Engineer: The target is ClpB, an ATP-binding Clp subunit from Bacillota, possibly just one domain of it: MKLFRIQSKEEKRLDEIIGRLQMNLSNNYKDSAQANLAELRETYDEMCSQGKLKEKPKTEYGLKLAVYAEKLKGYSHKDQKPYWH

The starting design is an antibody Fv: VH: EVQLVQSGAEVKKPGASVKVSCKASGYSFTNYKMHWVRQAPGQGLEWIGGIWPASDSTKYRQKFQGRVTMTADTSTSTVYMELSSLRSEDTAVYYCARRNSVVTIGGGIFRSDVWGQGTLVTVSS VL: DVQVTQSPSSLSASVGDRVTITCRSSQSLQFGVGQNRLSWYLHKPGKAPQLLIYEASNRESGVPDRFSGSGSGTDFTLTISSLQPEDFATYYCMQIRFSPRTFGQGTKVEIK

A model of the two together, with the target as the first chain:
Amino acid sequence: MKLFRIQSKEEKRLDEIIGRLQMNLSNNYKDSAQANLAELRETYDEMCSQGKLKEKPKTEYGLKLAVYAEKLKGYSHKDQKPYWH
Amino acid sequence: EVQLVQSGAEVKKPGASVKVSCKASGYSFTNYKMHWVRQAPGQGLEWIGGIWPASDSTKYRQKFQGRVTMTADTSTSTVYMELSSLRSEDTAVYYCARRNSVVTIGGGIFRSDVWGQGTLVTVSS
Amino acid sequence: DVQVTQSPSSLSASVGDRVTITCRSSQSLQFGVGQNRLSWYLHKPGKAPQLLIYEASNRESGVPDRFSGSGSGTDFTLTISSLQPEDFATYYCMQIRFSPRTFGQGTKVEIK
């Protein structure tokens, strides 16, 4: 057992998403990285709206989101939606 | 072409369960959240919950908590919604919908851009 | 839960009419800079809902330009500038800022 590694379940969930994001970025899989970023943003926003993040992690993950959003600025998904009927 | 194709209509008795499938095609299945919405006869649209297929993370509206389970099968690009302990007021058309997301520095734009054709579930004695 | 209330609940109109539907939220849907977490959908019986407007005022790709959305905070409007035969349907606003996501009760637009 490793001491001093206890994180909240919210922080562990955010870090898991970030891990997938970082892996896809390092492999230059920008479509998948953008999808990871979308999951991260929504999960973070929901946790904030529910008061589930203390101020320190709220600030830390907010900064990480801004960094990743800047790295993927201008990117869009390749998948197309159906046309209007 | 991006499509969501749902399983066929179901007739159930009160107390039973129903499992509705939603098969995705034409896009990267794990890159989008999936939601479920229903419409009872003469009623408006009601959000049930959603699932991120990549992580199996789910969120359910509280009135359905304990009765609904959403799962994803990435090998078949299919999301399932199971509703248990059915009541007559669960009679509705059930829709799946894909969430398209664009993250911005200060937030994001989220929209349900592709919908399945709907699955009628009838609960009657 | 955040209440989202549409007005009117129904209306009768003729082809060519200008139609205005309002949506009022019990809490502000503004999120971030200039973003409002509200969408408008069109729904016909037997068919899937169709996204019309996202983020209060952005027309979804392929949606005709007679559809427009406006408003911010708690008060939002969908306008159909010249009603067409295919526009007779029920219209819903949906808020996605707060969990759970909630729809308005719908506005049925019927032929006069």

How does it sit?

Analyst: Every structure and effect here is a computed prediction, not a measurement. Numbering is sequential along each chain. Binder residues carry HC for heavy chain or LC for light chain, and unprefixed residues are the target's.

The Fv covers a helical, largely acidic surface. HC Lys33, HC Arg99 and LC Arg101 form salt bridges with Glu42, while LC Phe31 and LC Arg37 meet Asp45. HC Trp52 lies against Ala38 and Glu39, and HC Val103 against Leu37, Ala38 and Arg41. The LC framework also touches Trp84.

Engineer: With that as the reference, how's binding affected by HC R99Q?

Analyst: Very positively, by the prediction. In CDR-H3, the arginine's salt bridge to Glu42 becomes a glutamine hydrogen bond, and HC Phe110 gains contact with that glutamate. With HC Lys33 and LC Arg101 already there, a smaller, neutral donor may relieve crowding of positive charge. This variant becomes the reference.

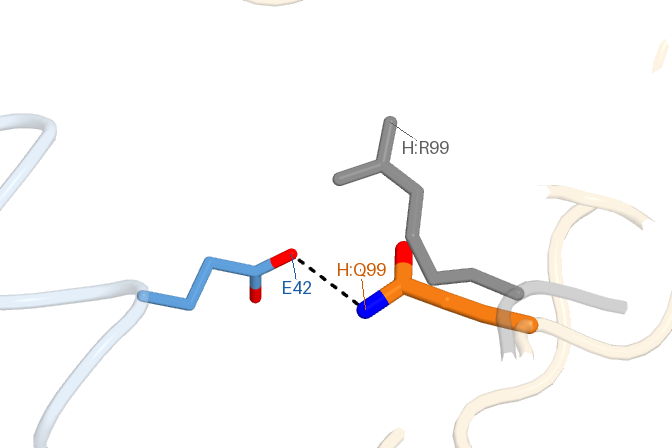
HC R99Q beside target Glu42, with the old side chain gray, the new one orange and target residues blue. Dashes in these pictures mark polar contacts in a single prediction; a bond that most other predictions lack is treated as absent in the text.

Engineer: After LC R97L, how well does this binder bind?

Analyst: Probably about as well as before, the prediction says. This CDR-L3 position keeps its backbone hydrogen bond to Ser49, while leucine replaces the side-chain bond with packing. HC Trp52 also loses a hydrogen bond to Glu42. The arginine side chain seems dispensable, but the reference keeps it.

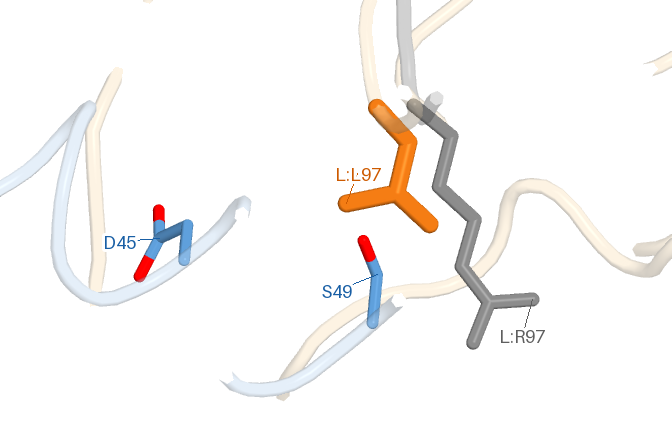
LC R97L with target Asp45 and Ser49.

Engineer: Is LC F31V likely to strengthen binding?

Analyst: No, it's predicted to weaken it. The phenylalanine in CDR-L1 rests against Asp45, whereas valine makes no lasting target contact. Its short, branched side chain probably can't span the gap.

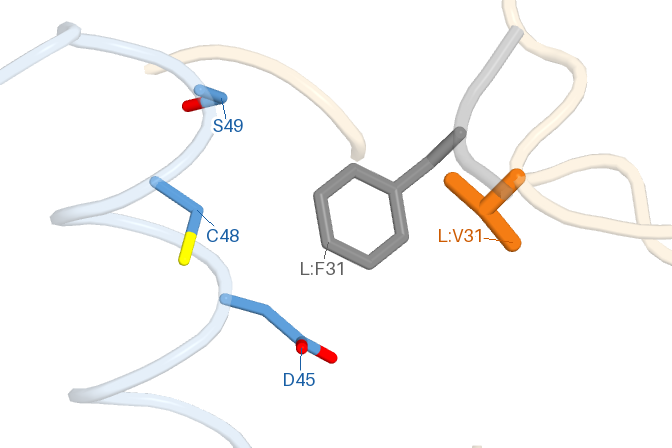
LC F31V with target Asp45, Cys48 and Ser49.

Engineer: Does HC S57Y make this binder stickier to the target?

Analyst: No, it's modelled as about equally sticky. The CDR-H2 serine hydrogen-bonds to Arg13 and Glu39; tyrosine instead leans against Arg13. Elsewhere, HC Tyr32 loses its hold on Asp79. The new packing may offset those losses, and the reference stands.

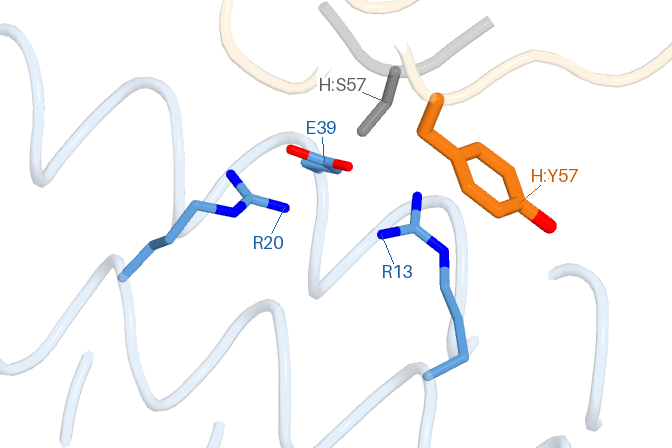
HC S57Y with target Arg13, Arg20 and Glu39.

Engineer: Does the HC K33H variant retain less affinity than the reference?

Analyst: Yes, its predicted affinity is far lower. The CDR-H1 lysine lies along Glu42 and forms a salt bridge with it. With histidine, the Fv can't be placed reliably, so its contacts are unknown. Being shorter and mostly uncharged, histidine probably supplies neither the reach nor the charge.

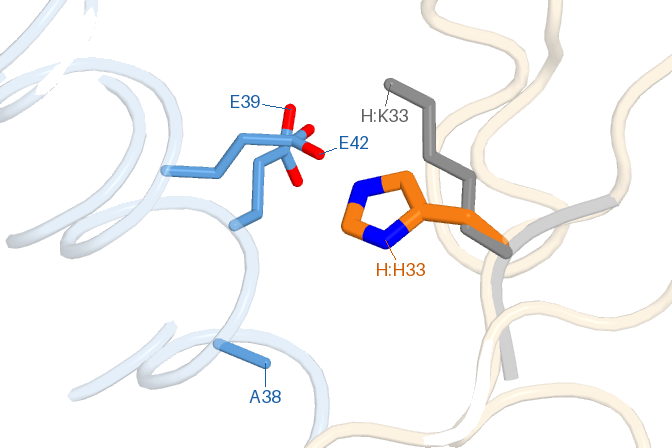
HC K33H laid onto the reference pose, with target Ala38, Glu39 and Glu42.

Engineer: How's binding affected by HC V103K?

Analyst: Negatively, and the predicted loss is large. Valine in CDR-H3 nestles against Leu37, Ala38 and Arg41. Lysine only grazes Gln34, and the hydrogen bond from HC Trp52 to Glu42 disappears. A long, charged side chain probably suits this small nonpolar patch poorly, especially beside an arginine.

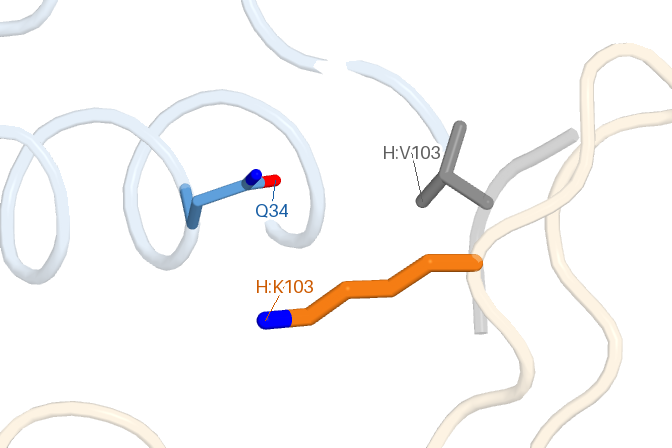
HC V103K with target Gln34, the old binder laid onto the new pose.

Engineer: After HC S55E, how well does it bind?

Analyst: Far less well, according to the prediction. This CDR-H2 serine touches Arg20 and hydrogen-bonds to Glu39, and the variant has no dependable placement on the target. Glutamate removes a donor and adds bulk and negative charge beside Glu39, which plausibly outweighs any attraction to Arg20.

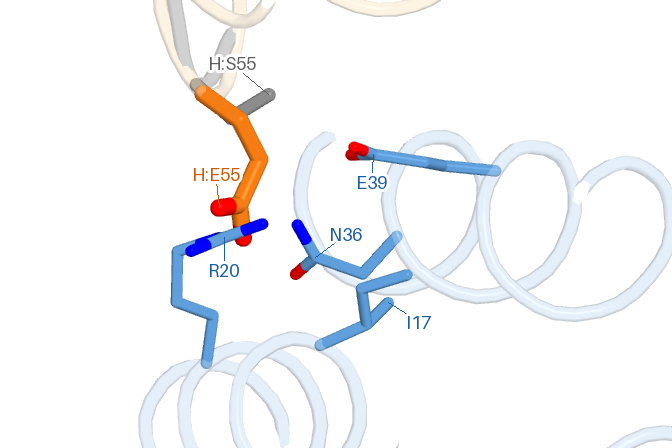
HC S55E laid onto the reference pose, with target Ile17, Arg20, Asn36 and Glu39.

Engineer: Is HC T30I likely to strengthen binding?

Analyst: Yes, stronger binding is predicted. Threonine in CDR-H1 only brushes Ala35, while isoleucine settles against Asp31, and HC Ser28 gains a hydrogen bond to that aspartate. The larger nonpolar side chain may help seat the loop. The reference now carries HC R99Q + HC T30I.

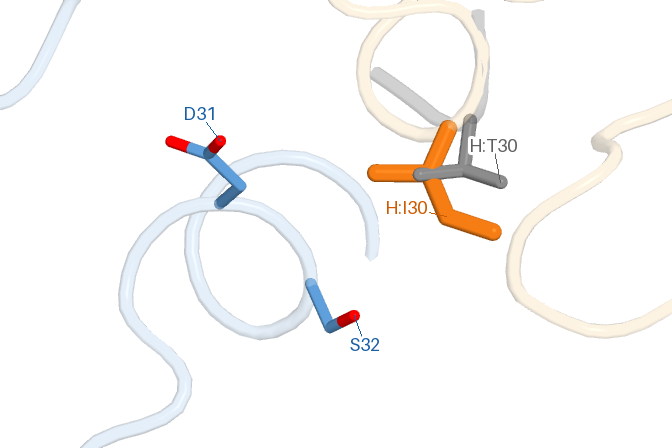
HC T30I with target Asp31 and Ser32.

Engineer: On this new reference, does LC F31V make the binder stickier?

Analyst: No, it's computed to be less sticky, as in the earlier trial. Here phenylalanine contacts both Asp45 and Cys48, and valine holds on to neither. The improvement in CDR-H1 apparently doesn't remove the need for reach in CDR-L1.

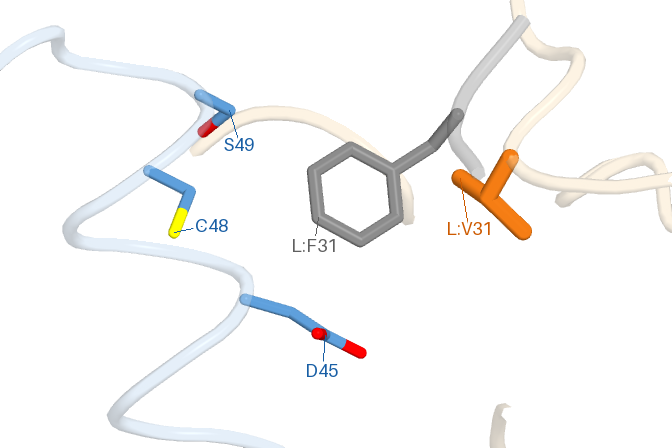
LC F31V with target Asp45, Cys48 and Ser49.

Engineer: Does the LC R37K variant retain less affinity than the reference?

Analyst: No, it's expected to retain about the same. The CDR-L1 arginine forms a salt bridge with Asp45, while lysine finds no consistent partner. That bridge may contribute little, or a nearby positive charge may suffice. The reference keeps arginine.

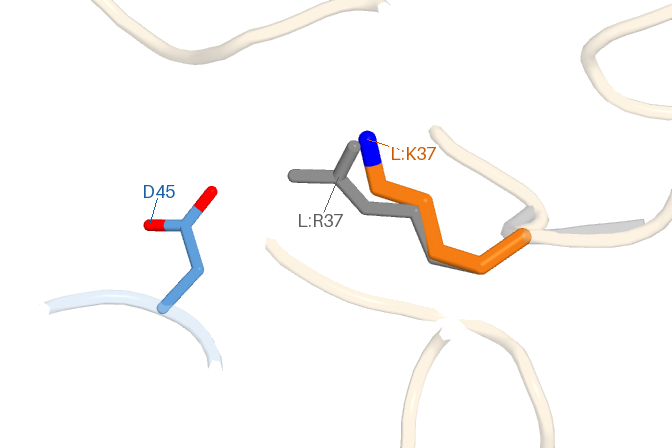
LC R37K with target Asp45.

Engineer: How's binding affected by HC W52E?

Analyst: Very negatively, in the prediction. The CDR-H2 tryptophan spreads across Ala38, Glu39 and Glu42 and hydrogen-bonds to Glu42. With glutamate, no trustworthy arrangement of the complex emerges. Losing the broad ring and putting an acid between acids could both contribute, and this trial can't separate them.

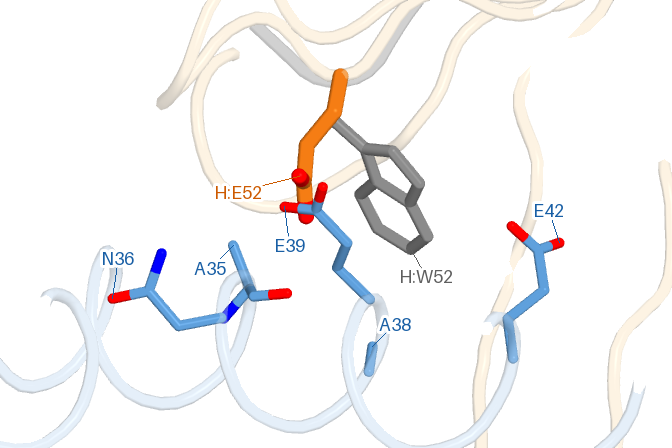
HC W52E laid onto the reference pose, with target Ala35, Asn36, Ala38, Glu39 and Glu42.

Engineer: After LC R101Y, how well does this binder bind?

Analyst: It's predicted to bind far less well. The salt bridge from CDR-L3 to Glu42 becomes a tyrosine hydrogen bond. Other contacts shift too: HC Ser28 loses its bond to Asp31, HC Ser55 leaves Arg20, HC Ile105 moves from Ala66 to Ala69, and HC Asn31 meets Ala35. A neutral donor seems insufficient here, unlike at HC position 99, though the ring's shape may also matter.

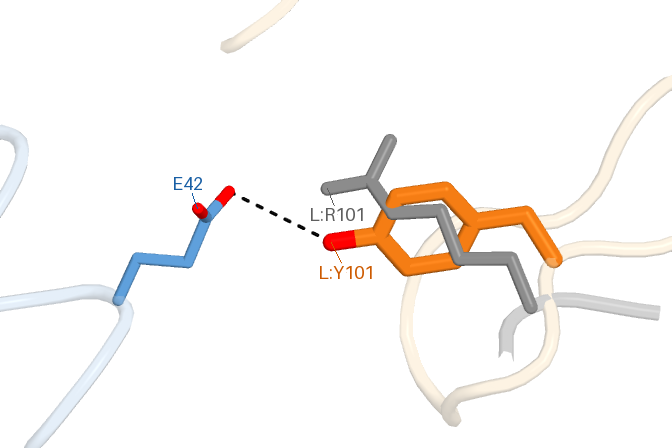
LC R101Y with target Glu42.

Engineer: Is HC G26L likely to strengthen binding?

Analyst: No, the expected effect is neutral. Neither glycine nor leucine at this CDR-H1 position stays in contact with the target, which probably explains the tolerance. HC Ser57 gains a hydrogen bond to Arg20 without evident benefit, and the mutation isn't carried forward.

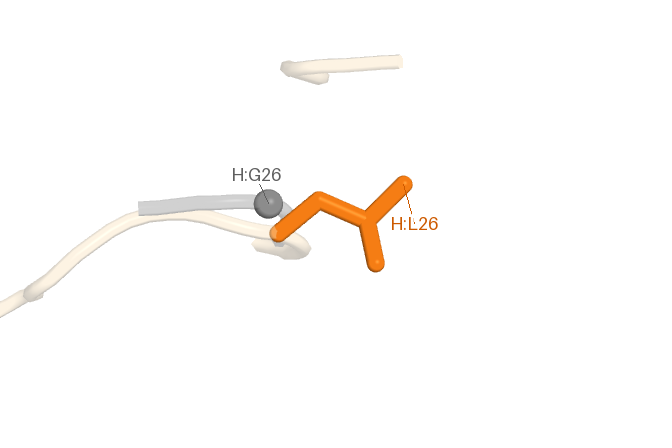
HC G26L, with no target residue close enough to be drawn.

Engineer: Does HC G107Y make this binder stickier?

Analyst: No, about equally sticky in the prediction. In the reference this CDR-H3 glycine only skims Arg41, and so does tyrosine, suggesting the ring finds little to engage. HC Ile105 trades Ala66 for Ala69, and hydrogen bonds from HC Ser28 to Asp31 and HC Ser57 to Arg13 drop out. The reference is unchanged.

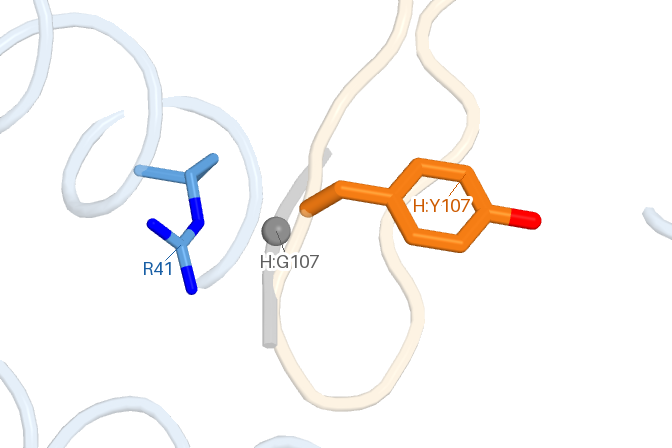
HC G107Y with target Arg41.

Engineer: Does the LC F31H variant retain less affinity than the reference?

Analyst: Yes, it's predicted to retain less. Histidine still lies against Asp45 and adds a hydrogen bond to it, but lacks phenylalanine's contact with Cys48. HC Ile105 also leaves Ala66, and LC Arg97 loses its backbone bond to Ser49. A polar ring seems a poor substitute for a hydrophobic one, even with the extra bond.

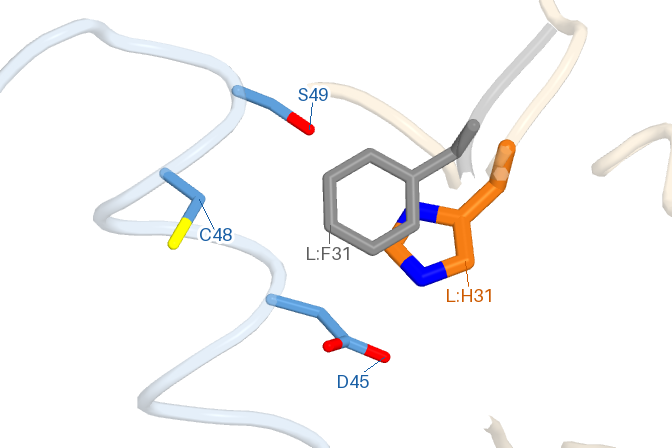
LC F31H with target Asp45, Cys48 and Ser49.

Engineer: How's binding affected by LC F31L?

Analyst: It isn't, really, as modelled. Leucine stays against Asp45 and gives up Cys48, so the cysteine contact appears optional. Taken with valine and histidine, this suggests the position needs a hydrophobic side chain long enough to reach Asp45. The reference keeps phenylalanine.

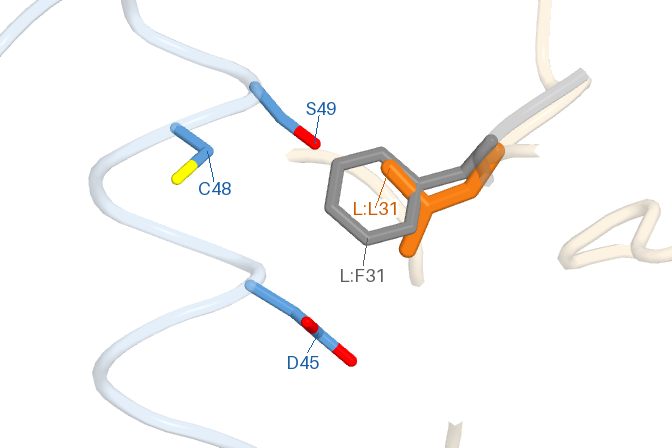
LC F31L with target Asp45, Cys48 and Ser49.

Engineer: Which design comes out best overall?

Analyst: The one carrying HC R99Q + HC T30I. It's predicted to bind far better than the start, with a confidently modelled interface. Its sequence is: VH: EVQLVQSGAEVKKPGASVKVSCKASGYSFINYKMHWVRQAPGQGLEWIGGIWPASDSTKYRQKFQGRVTMTADTSTSTVYMELSSLRSEDTAVYYCARQNSVVTIGGGIFRSDVWGQGTLVTVSS VL: DVQVTQSPSSLSASVGDRVTITCRSSQSLQFGVGQNRLSWYLHKPGKAPQLLIYEASNRESGVPDRFSGSGSGTDFTLTISSLQPEDFATYYCMQIRFSPRTFGQGTKVEIK

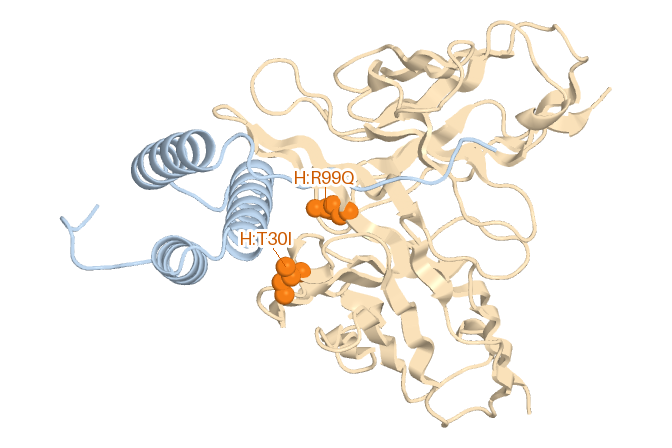
The whole final complex, target pale blue and binder pale orange, with the side chains of HC R99Q + HC T30I as orange spheres.

Engineer: So what does this target want from a binder?

Analyst: The predictions favor an interface centered on Glu42, with positive charge from HC Lys33 and LC Arg101, a broad aromatic ring from HC Trp52, and a neutral hydrogen bond from HC Gln99. More positive charge isn't automatically better, since glutamine far outperforms arginine at that last position.

Around this center, they favor a small polar donor at HC 55 facing Glu39, a compact hydrophobic residue at HC 103 against Leu37 and Ala38, isoleucine over threonine at HC 30 beside Asp31, and phenylalanine or leucine at LC 31 reaching Asp45. HC 26, HC 57, HC 107, LC 37 and LC 97 each tolerate the one substitution tried, without gain.

The predictions argue against glutamate at HC 52 or HC 55, lysine at HC 103, a short or polar side chain at LC 31, and trading the long, positive side chains at HC 33 or LC 101 for largely neutral rings.